# Antibody Fv variants against an AsnC/Lrp ligand binding domain

The target was the transcription regulator AsnC/Lrp ligand binding domain-containing protein from an Actinomycetota bacterium.

Target sequence: MKAYILINAGLGIVSDVLDDLRKIDEIKSANSTIGPYDIIALIESSDLSSLGNTIVQKIQKVPGVSKTLTCMIIE

Starting Fv, numbered sequentially along each chain: VH: QITLKESGPTLVKPTQTLTLTCTVSGFSLTEYKVHWIRQPPGKALEWLGVIYYRGGKQYNAAFMSRLTITKDNSKNQVVLTMNNMDPVDTATYYCARAALMSRTFDYWGQGTLVTVSS VL: DIQMTQSPSSLSASVGDRVTITCKASQDVINDVAWYQQKPGKAPKLLIYDASKRFTGVPDRFSGSGYGTDFTFTISSLQPEDIATYFCQQALRTPLTFGQGTKLEIK

A model of the two together, with the target as the first chain:
Amino acid sequence: MKAYILINAGLGIVSDVLDDLRKIDEIKSANSTIGPYDIIALIESSDLSSLGNTIVQKIQKVPGVSKTLTCMIIE
Amino acid sequence: QITLKESGPTLVKPTQTLTLTCTVSGFSLTEYKVHWIRQPPGKALEWLGVIYYRGGKQYNAAFMSRLTITKDNSKNQVVLTMNNMDPVDTATYYCARAALMSRTFDYWGQGTLVTVSS
Amino acid sequence: DIQMTQSPSSLSASVGDRVTITCKASQDVINDVAWYQQKPGKAPKLLIYDASKRFTGVPDRFSGSGYGTDFTFTISSLQPEDIATYFCQQALRTPLTFGQGTKLEIK
């Protein structure tokens, strides 16, 4: 299953946060964006439980991440 | 053998600028974040700020108006500059390495006591 | 800012005793809590990270637990070399914040 994760980071550290995000295996892509969020990441997990664990235990704990919003992908 | 060592003045007069240098060994400043943390005598540790791999910075809002952190990756040095020192800034100043993907500190310098007085 | 409130502020125990220290976060920090040991005149040493994981080389008498806002650090059998100040740290959000410390003494 796939989701977009919208991520806010501190000003001036977005590139460093991107480097750390891209080390997470479940993240298939991550890019900085112009808009209300600084980064959009595409994540893929085998099930909803694994997806939730990736968000809470990996993405939300990346240094510099302040807020995340999960958008489940509907084909 | 991962080491960090703080160096700089131990006595500073009020209103002067403090500059401390953290010299690191056994790891690369392009791979690890380094933080500055201080401990006033008999008080809790206070986080000051961090410099990231690419030179991004975050500062504690309580200090950000007078605090600058810079680094030189080739010299293995991280530099703290704090303007307008006051006697309440008397503390032991530490540099510390954050563990990968984390804000916990696996290695610390020995610390340097900075006294601010006339 | 997330405050870390530690209890007790000091404690005296005998060798072999079980020692428990608690730390309460003012906001949810998930399990992003570390525990440190600091001996007089020395830098802190990391003991526990992610609330419950021992750092490399830390004796197994040191343990931690907790999730959300309530965290516990335990020494299962106090040793003489464990005389120190212990403190928690939340690592989730800047500014990073530390408990005020618990001074541990041997009777």

All structures and effects on binding described here are a structure prediction model's presumably reasonable guesses, and none was measured.

## Heavy-chain loops and CDR-L1 at target Asp16, Lys61 and Pro63

Heavy-chain S102P changed a CDR-H3 serine that only grazed target Pro63. Predicted engagement of the target waned sharply relative to the starting design, which remained the running best. The variant could not be placed on the target with confidence. So faint a contact does not explain the loss, but the serine may have supported the shape of the loop.

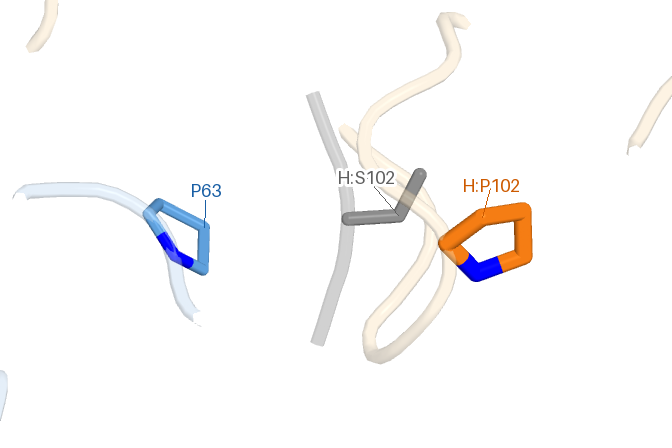
Heavy-chain S102P near target Pro63, with the old side chain in gray, the new one in orange and target residues in blue. These views use one predicted model apiece and draw its polar contacts as dashes; the text follows the consensus of the predictions, so the two can differ.

Heavy-chain G56R put arginine in place of a CDR-H2 glycine that formed a backbone hydrogen bond with target Asp16. The model suggested that this greatly hindered recognition of the target. No reliable binding pose emerged. Although arginine can pair with aspartate, this position probably needed glycine's small size or backbone freedom to sit so close to the target.

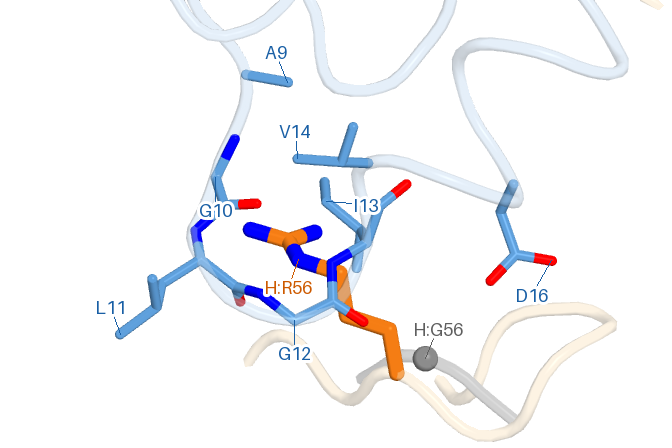
Heavy-chain G56R laid onto the earlier design's pose, near target Gly12, Ile13 and Asp16.

Light-chain D32T replaced a CDR-L1 aspartate that rested against target Lys61. Placed in the running best, the mutation seemed about neutral for predicted binding, and it was not kept. Thr32 still lay against the lysine. Light-chain Ile30 also reached target Lys61, and light-chain Tyr67 gained a hydrogen bond to target Gln57, while light-chain Asp50 lost its salt bridge to the lysine. These gains and losses may have cancelled.

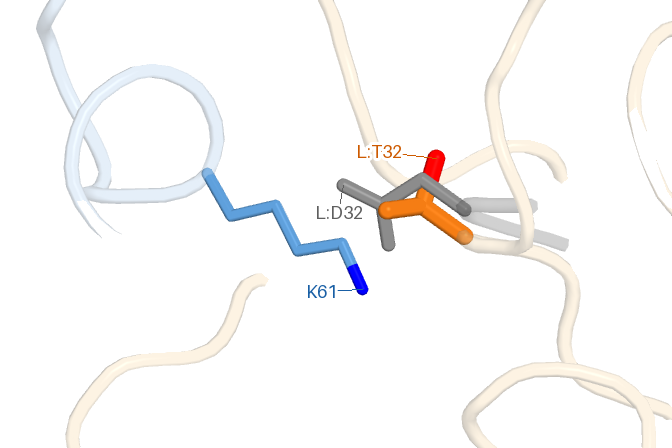
Light-chain D32T beside target Lys61.

Heavy-chain R54Y removed a CDR-H2 arginine that lay along target Ser15, Asp16 and Asp19, with a backbone hydrogen bond to Asp16 and a salt bridge to Asp19. Modelled binding was severely impaired. The complex was too uncertain to assign new contacts. Tyrosine lacks the positive charge that probably suited arginine to this acidic helix face.

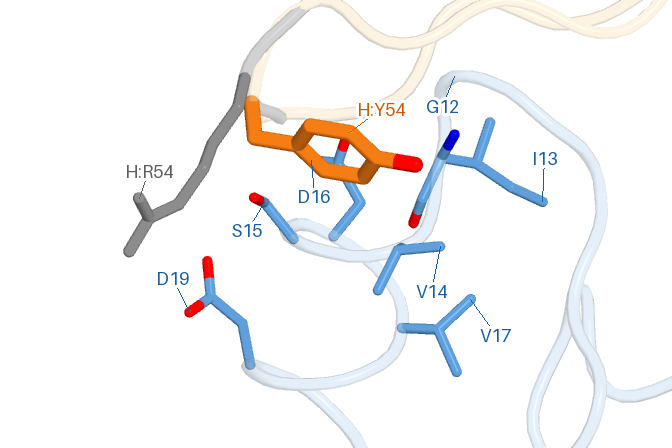
Heavy-chain R54Y laid onto the earlier design's pose, near target Ser15, Asp16 and Asp19.

Heavy-chain S102D introduced aspartate at the CDR-H3 serine that brushed target Pro63. Computed engagement of the target fell steeply. The model found no convincing arrangement of the partners. Since a charged residue and a rigid ring fared alike, the loop may have depended on serine's particular combination of small size and neutral polarity.

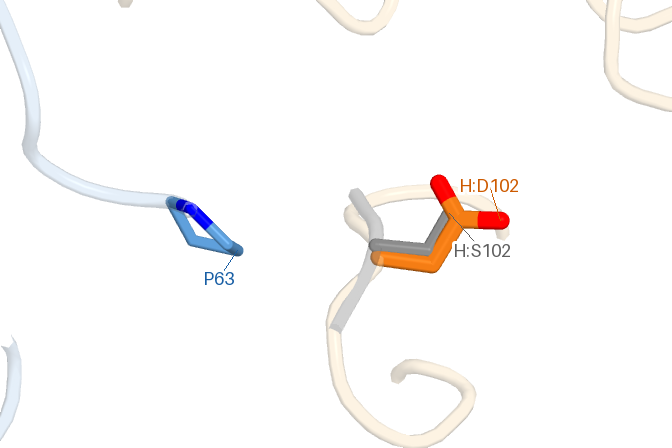
Heavy-chain S102D near target Pro63.

Heavy-chain Q58T shortened a CDR-H2 glutamine that leaned on target Ile13. The model suggested that recognition of the target was strongly hindered. It offered no dependable pose. Threonine is short and branches next to the backbone, so it probably could not reach the isoleucine as glutamine had.

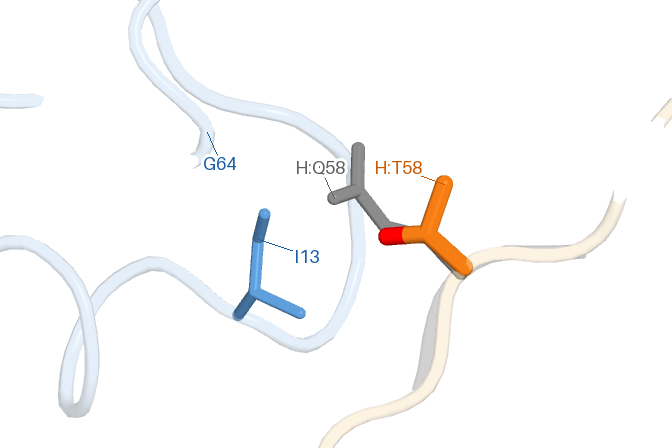
Heavy-chain Q58T with target Ile13 and Gly64.

Heavy-chain S102G removed the side chain of the serine at the edge of target Pro63. In the running best, this appeared highly unfavorable to predicted binding. The variant's position on the target was unresolved. Proline, aspartate and glycine had now all fared poorly, which pointed to a structural role for serine, perhaps through its hydroxyl, beyond simply being small.

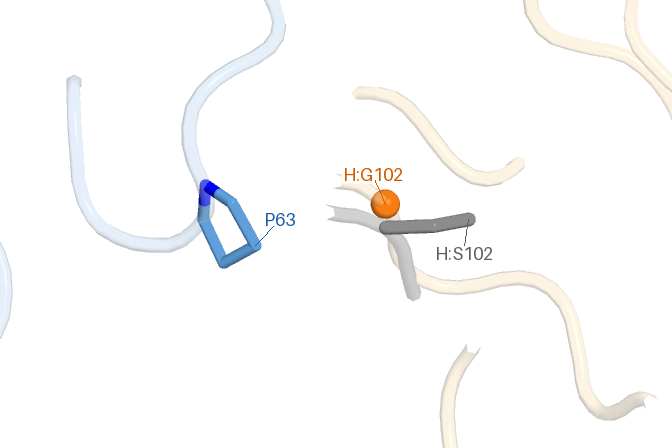
Heavy-chain S102G near target Pro63.

Heavy-chain M101Y exchanged a CDR-H3 methionine that nestled against target Asp20, Lys23 and Ile24. Binding was predicted to be heavily impaired. No trustworthy complex was obtained. Methionine can bend to follow a helix surface, whereas a broad, rigid ring may not have fitted the same space.

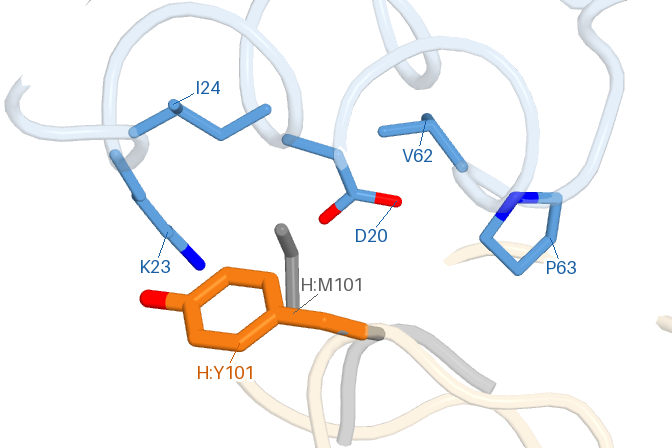
Heavy-chain M101Y among target Asp20, Lys23, Ile24, Val62 and Pro63.

Light-chain N31Y replaced a CDR-L1 asparagine that hydrogen-bonded to target Lys61. Predicted engagement of the target dropped far below that of the running best. The model could not settle on a pose. Tyrosine can also form hydrogen bonds, but its hydroxyl sits much farther from the backbone and probably could not reproduce the original geometry.

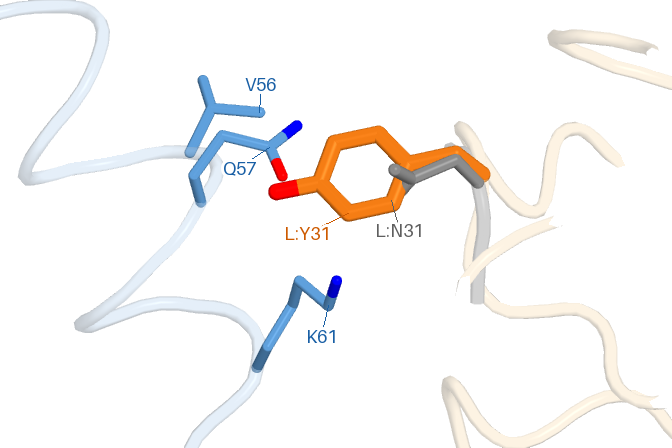
Light-chain N31Y laid onto the earlier design's pose, near target Val56, Gln57 and Lys61.

Light-chain N31Q kept the amide that bonded to target Lys61 and lengthened the side chain by one carbon. The model suggested a large loss of recognition, so the starting design was still the running best. New contacts could not be read reliably. Together with the tyrosine result, this implied that side-chain length mattered here, and that an amide alone was insufficient.

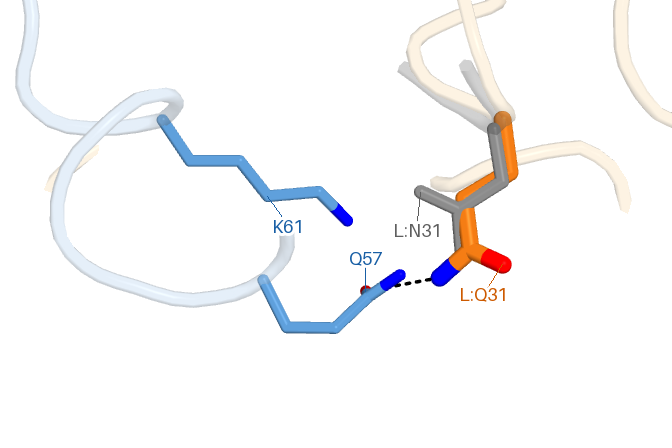
Light-chain N31Q with target Gln57 and Lys61.

## CDR-H2 along the acidic helix

Heavy-chain Y53P replaced a tyrosine that made a backbone hydrogen bond to target Asp16 and both touched and hydrogen-bonded to target Asp20. The mutation seemed favorable to predicted binding, and this variant became the running best. Pro53 retained none of those bonds and only skimmed target Asp16, so the contacts do not explain the gain. Proline may have stiffened CDR-H2 in a shape that presented the neighboring residues well.

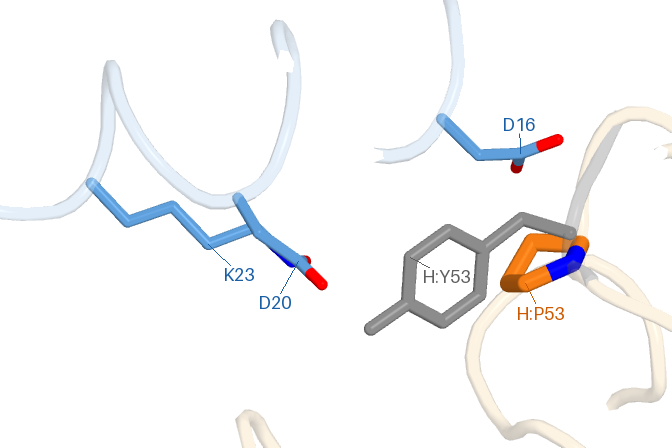
Heavy-chain Y53P with target Asp16, Asp20 and Lys23.

Heavy-chain G55S, made on top of Y53P, altered a glycine in marginal contact with target Asp16. Modelled binding was impaired, and the mutation was dropped. Ser55 made the same faint contact, leaving no explanation at the interface itself. The loop may have used a backbone conformation that glycine adopts more easily.

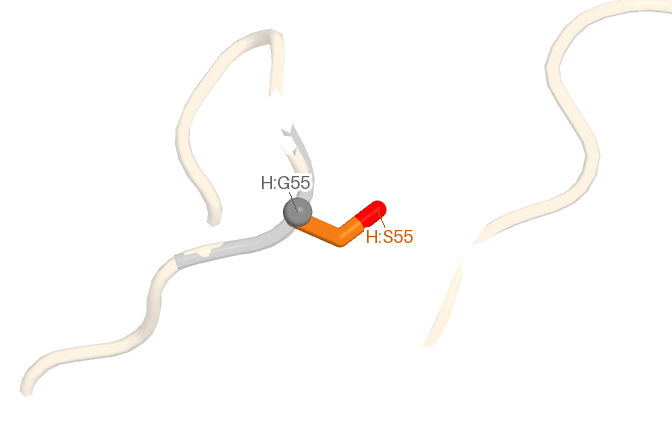
Heavy-chain G55S, with no target residue close enough to be drawn.

Heavy-chain Y52M replaced an aromatic residue that spanned target Ile13, Asp16 and Pro63. Computed engagement of the target waned greatly, and tyrosine was retained. Met52 still met target Ile13 and Asp16 but no longer reached Pro63. The broad ring probably served to bridge two separate target loops, which a slender side chain could not do.

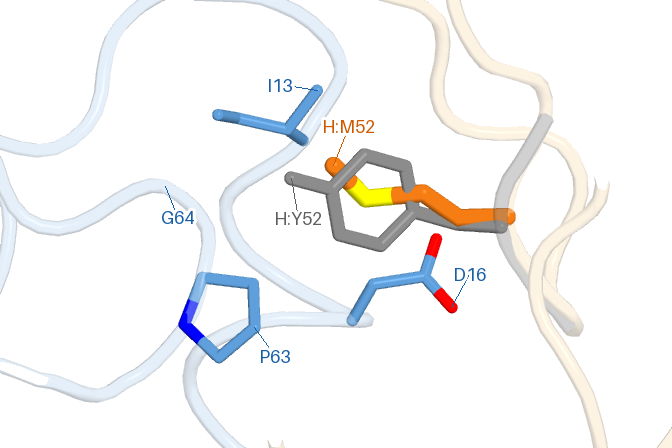
Heavy-chain Y52M among target Ile13, Asp16, Pro63 and Gly64.

## CDR-L1, CDR-H1 and CDR-H3 around target Asp20, Lys61 and Pro63

Light-chain D32G stripped away the aspartate side chain that lay against target Lys61. The model suggested that this hindered recognition of the target, so the running best stood. Gly32 had no consistent contact with the target. Threonine had been tolerated in the starting design, so having a side chain against the lysine probably mattered more than having a negative charge.

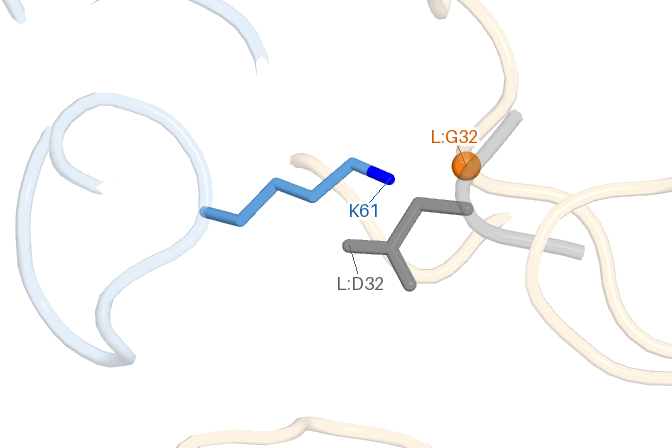
Light-chain D32G beside target Lys61.

Heavy-chain M101R put a positive charge where methionine touched target Asp20, Lys23 and Ile24. It appeared very unfavorable to predicted binding and was not kept. Arg101 still touched target Asp20 and Lys23, but lost Ile24 and formed no salt bridge. Elsewhere, light-chain Arg93 gained a hydrogen bond to the backbone of target Ser66. Taken with the tyrosine variant, this suggested a preference for a flexible, nonpolar side chain of moderate size.

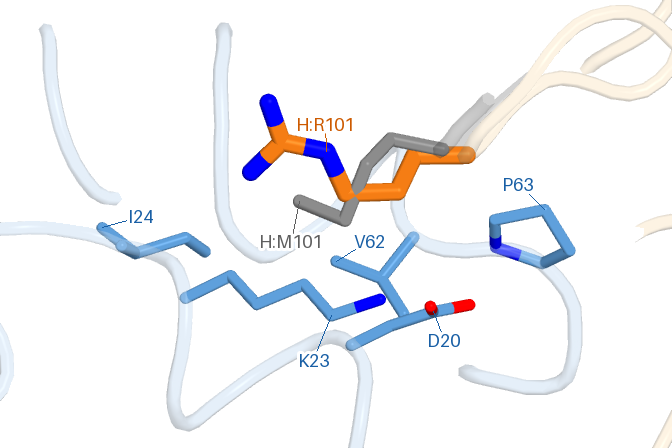
Heavy-chain M101R among target Asp20, Lys23, Ile24, Val62 and Pro63.

Heavy-chain K33A truncated a CDR-H1 lysine that formed a salt bridge with target Asp20 and touched target Pro63. Predicted binding was improved, and K33A joined Y53P in the running best. Ala33 made no lasting target contact, so the contacts alone do not account for the result. The lysine may have crowded its neighbors, or cost more to remove from water than its salt bridge repaid.

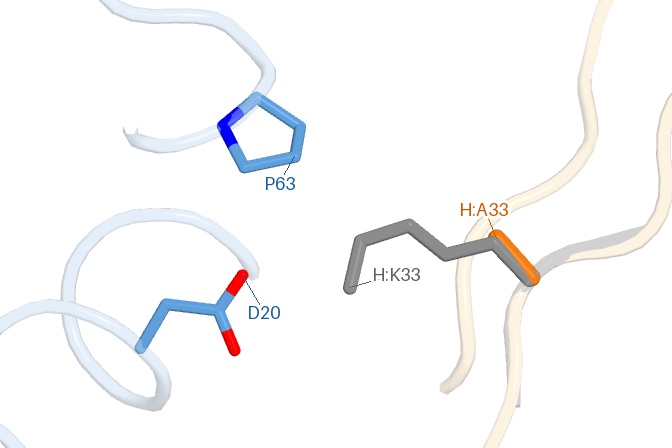
Heavy-chain K33A with target Asp20 and Pro63.

Heavy-chain R103N exchanged a CDR-H3 arginine that rested on target Pro63. Modelled engagement of the target intensified greatly, and the variant became the running best. Asn103 kept the same contact, so no new interaction explained the gain. Proline offers arginine no countercharge, and a compact, neutral amide may have covered it with less electrostatic and conformational cost.

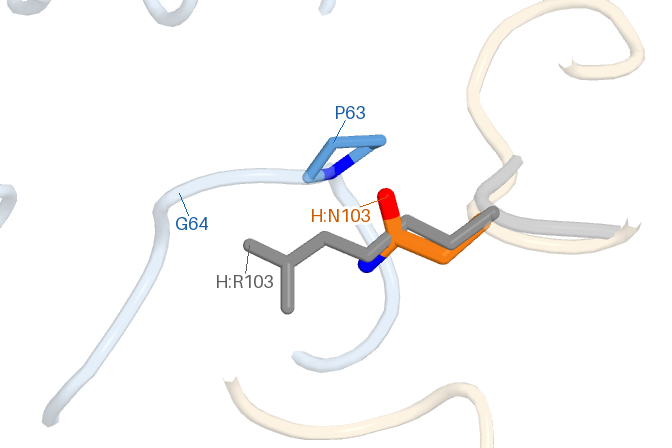
Heavy-chain R103N with target Pro63 and Gly64.

## The whole interface

The best design overall carried heavy-chain K33A+Y53P+R103N with an unchanged light chain, and it was predicted to bind far better than the starting design.

Final Fv: VH: QITLKESGPTLVKPTQTLTLTCTVSGFSLTEYAVHWIRQPPGKALEWLGVIYPRGGKQYNAAFMSRLTITKDNSKNQVVLTMNNMDPVDTATYYCARAALMSNTFDYWGQGTLVTVSS VL: DIQMTQSPSSLSASVGDRVTITCKASQDVINDVAWYQQKPGKAPKLLIYDASKRFTGVPDRFSGSGYGTDFTFTISSLQPEDIATYFCQQALRTPLTFGQGTKLEIK

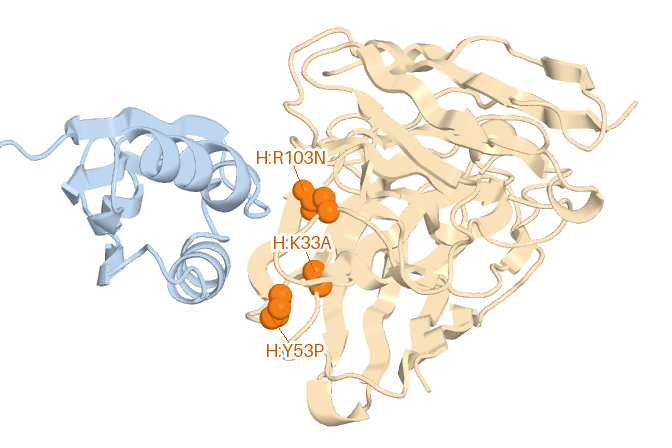
The whole final complex, with the target in pale blue, the binder in pale orange and the side chains of heavy-chain K33A+Y53P+R103N as orange spheres.

The final interface was modelled with confidence. Along the target's acidic helix and the loop before it, the predictions favored a CDR-H2 with an aromatic ring, a positive charge and a close-fitting backbone. Heavy-chain Tyr52 bridged target Ile13, Asp16 and Pro63, while heavy-chain Arg54 paired with target Asp19. Heavy-chain Arg54 and Gly56 both made backbone hydrogen bonds to target Asp16, and heavy-chain Gln58 reached target Ile13. Heavy-chain Pro53 and Gly55 were preferred despite little contact, presumably for loop shape.

Around target Asp20 and Pro63, the predictions favored neutral side chains. These were a small alanine at heavy-chain position 33, a flexible methionine at 101 against target Asp20 and Lys23, serine at 102, and a compact asparagine at 103 on the target's proline.

At target Lys61, they favored a short amide at light-chain position 31, which also bonded to target Gln57 in the final design, and a side chain such as aspartate or threonine at light-chain position 32. Light-chain Asp50 supplied a salt bridge to that lysine and light-chain Leu92 lay against it, while light-chain Ile30 covered target Val56.

The predictions argued against replacing heavy-chain Ser102, adding side chains to the CDR-H2 glycines, giving up the ring of heavy-chain Tyr52 or the charge of Arg54, shortening heavy-chain Gln58, or lengthening light-chain Asn31. They also disfavored tyrosine at heavy-chain position 101 and the basic residues seen at heavy-chain positions 33, 101 and 103, despite the target's nearby aspartates.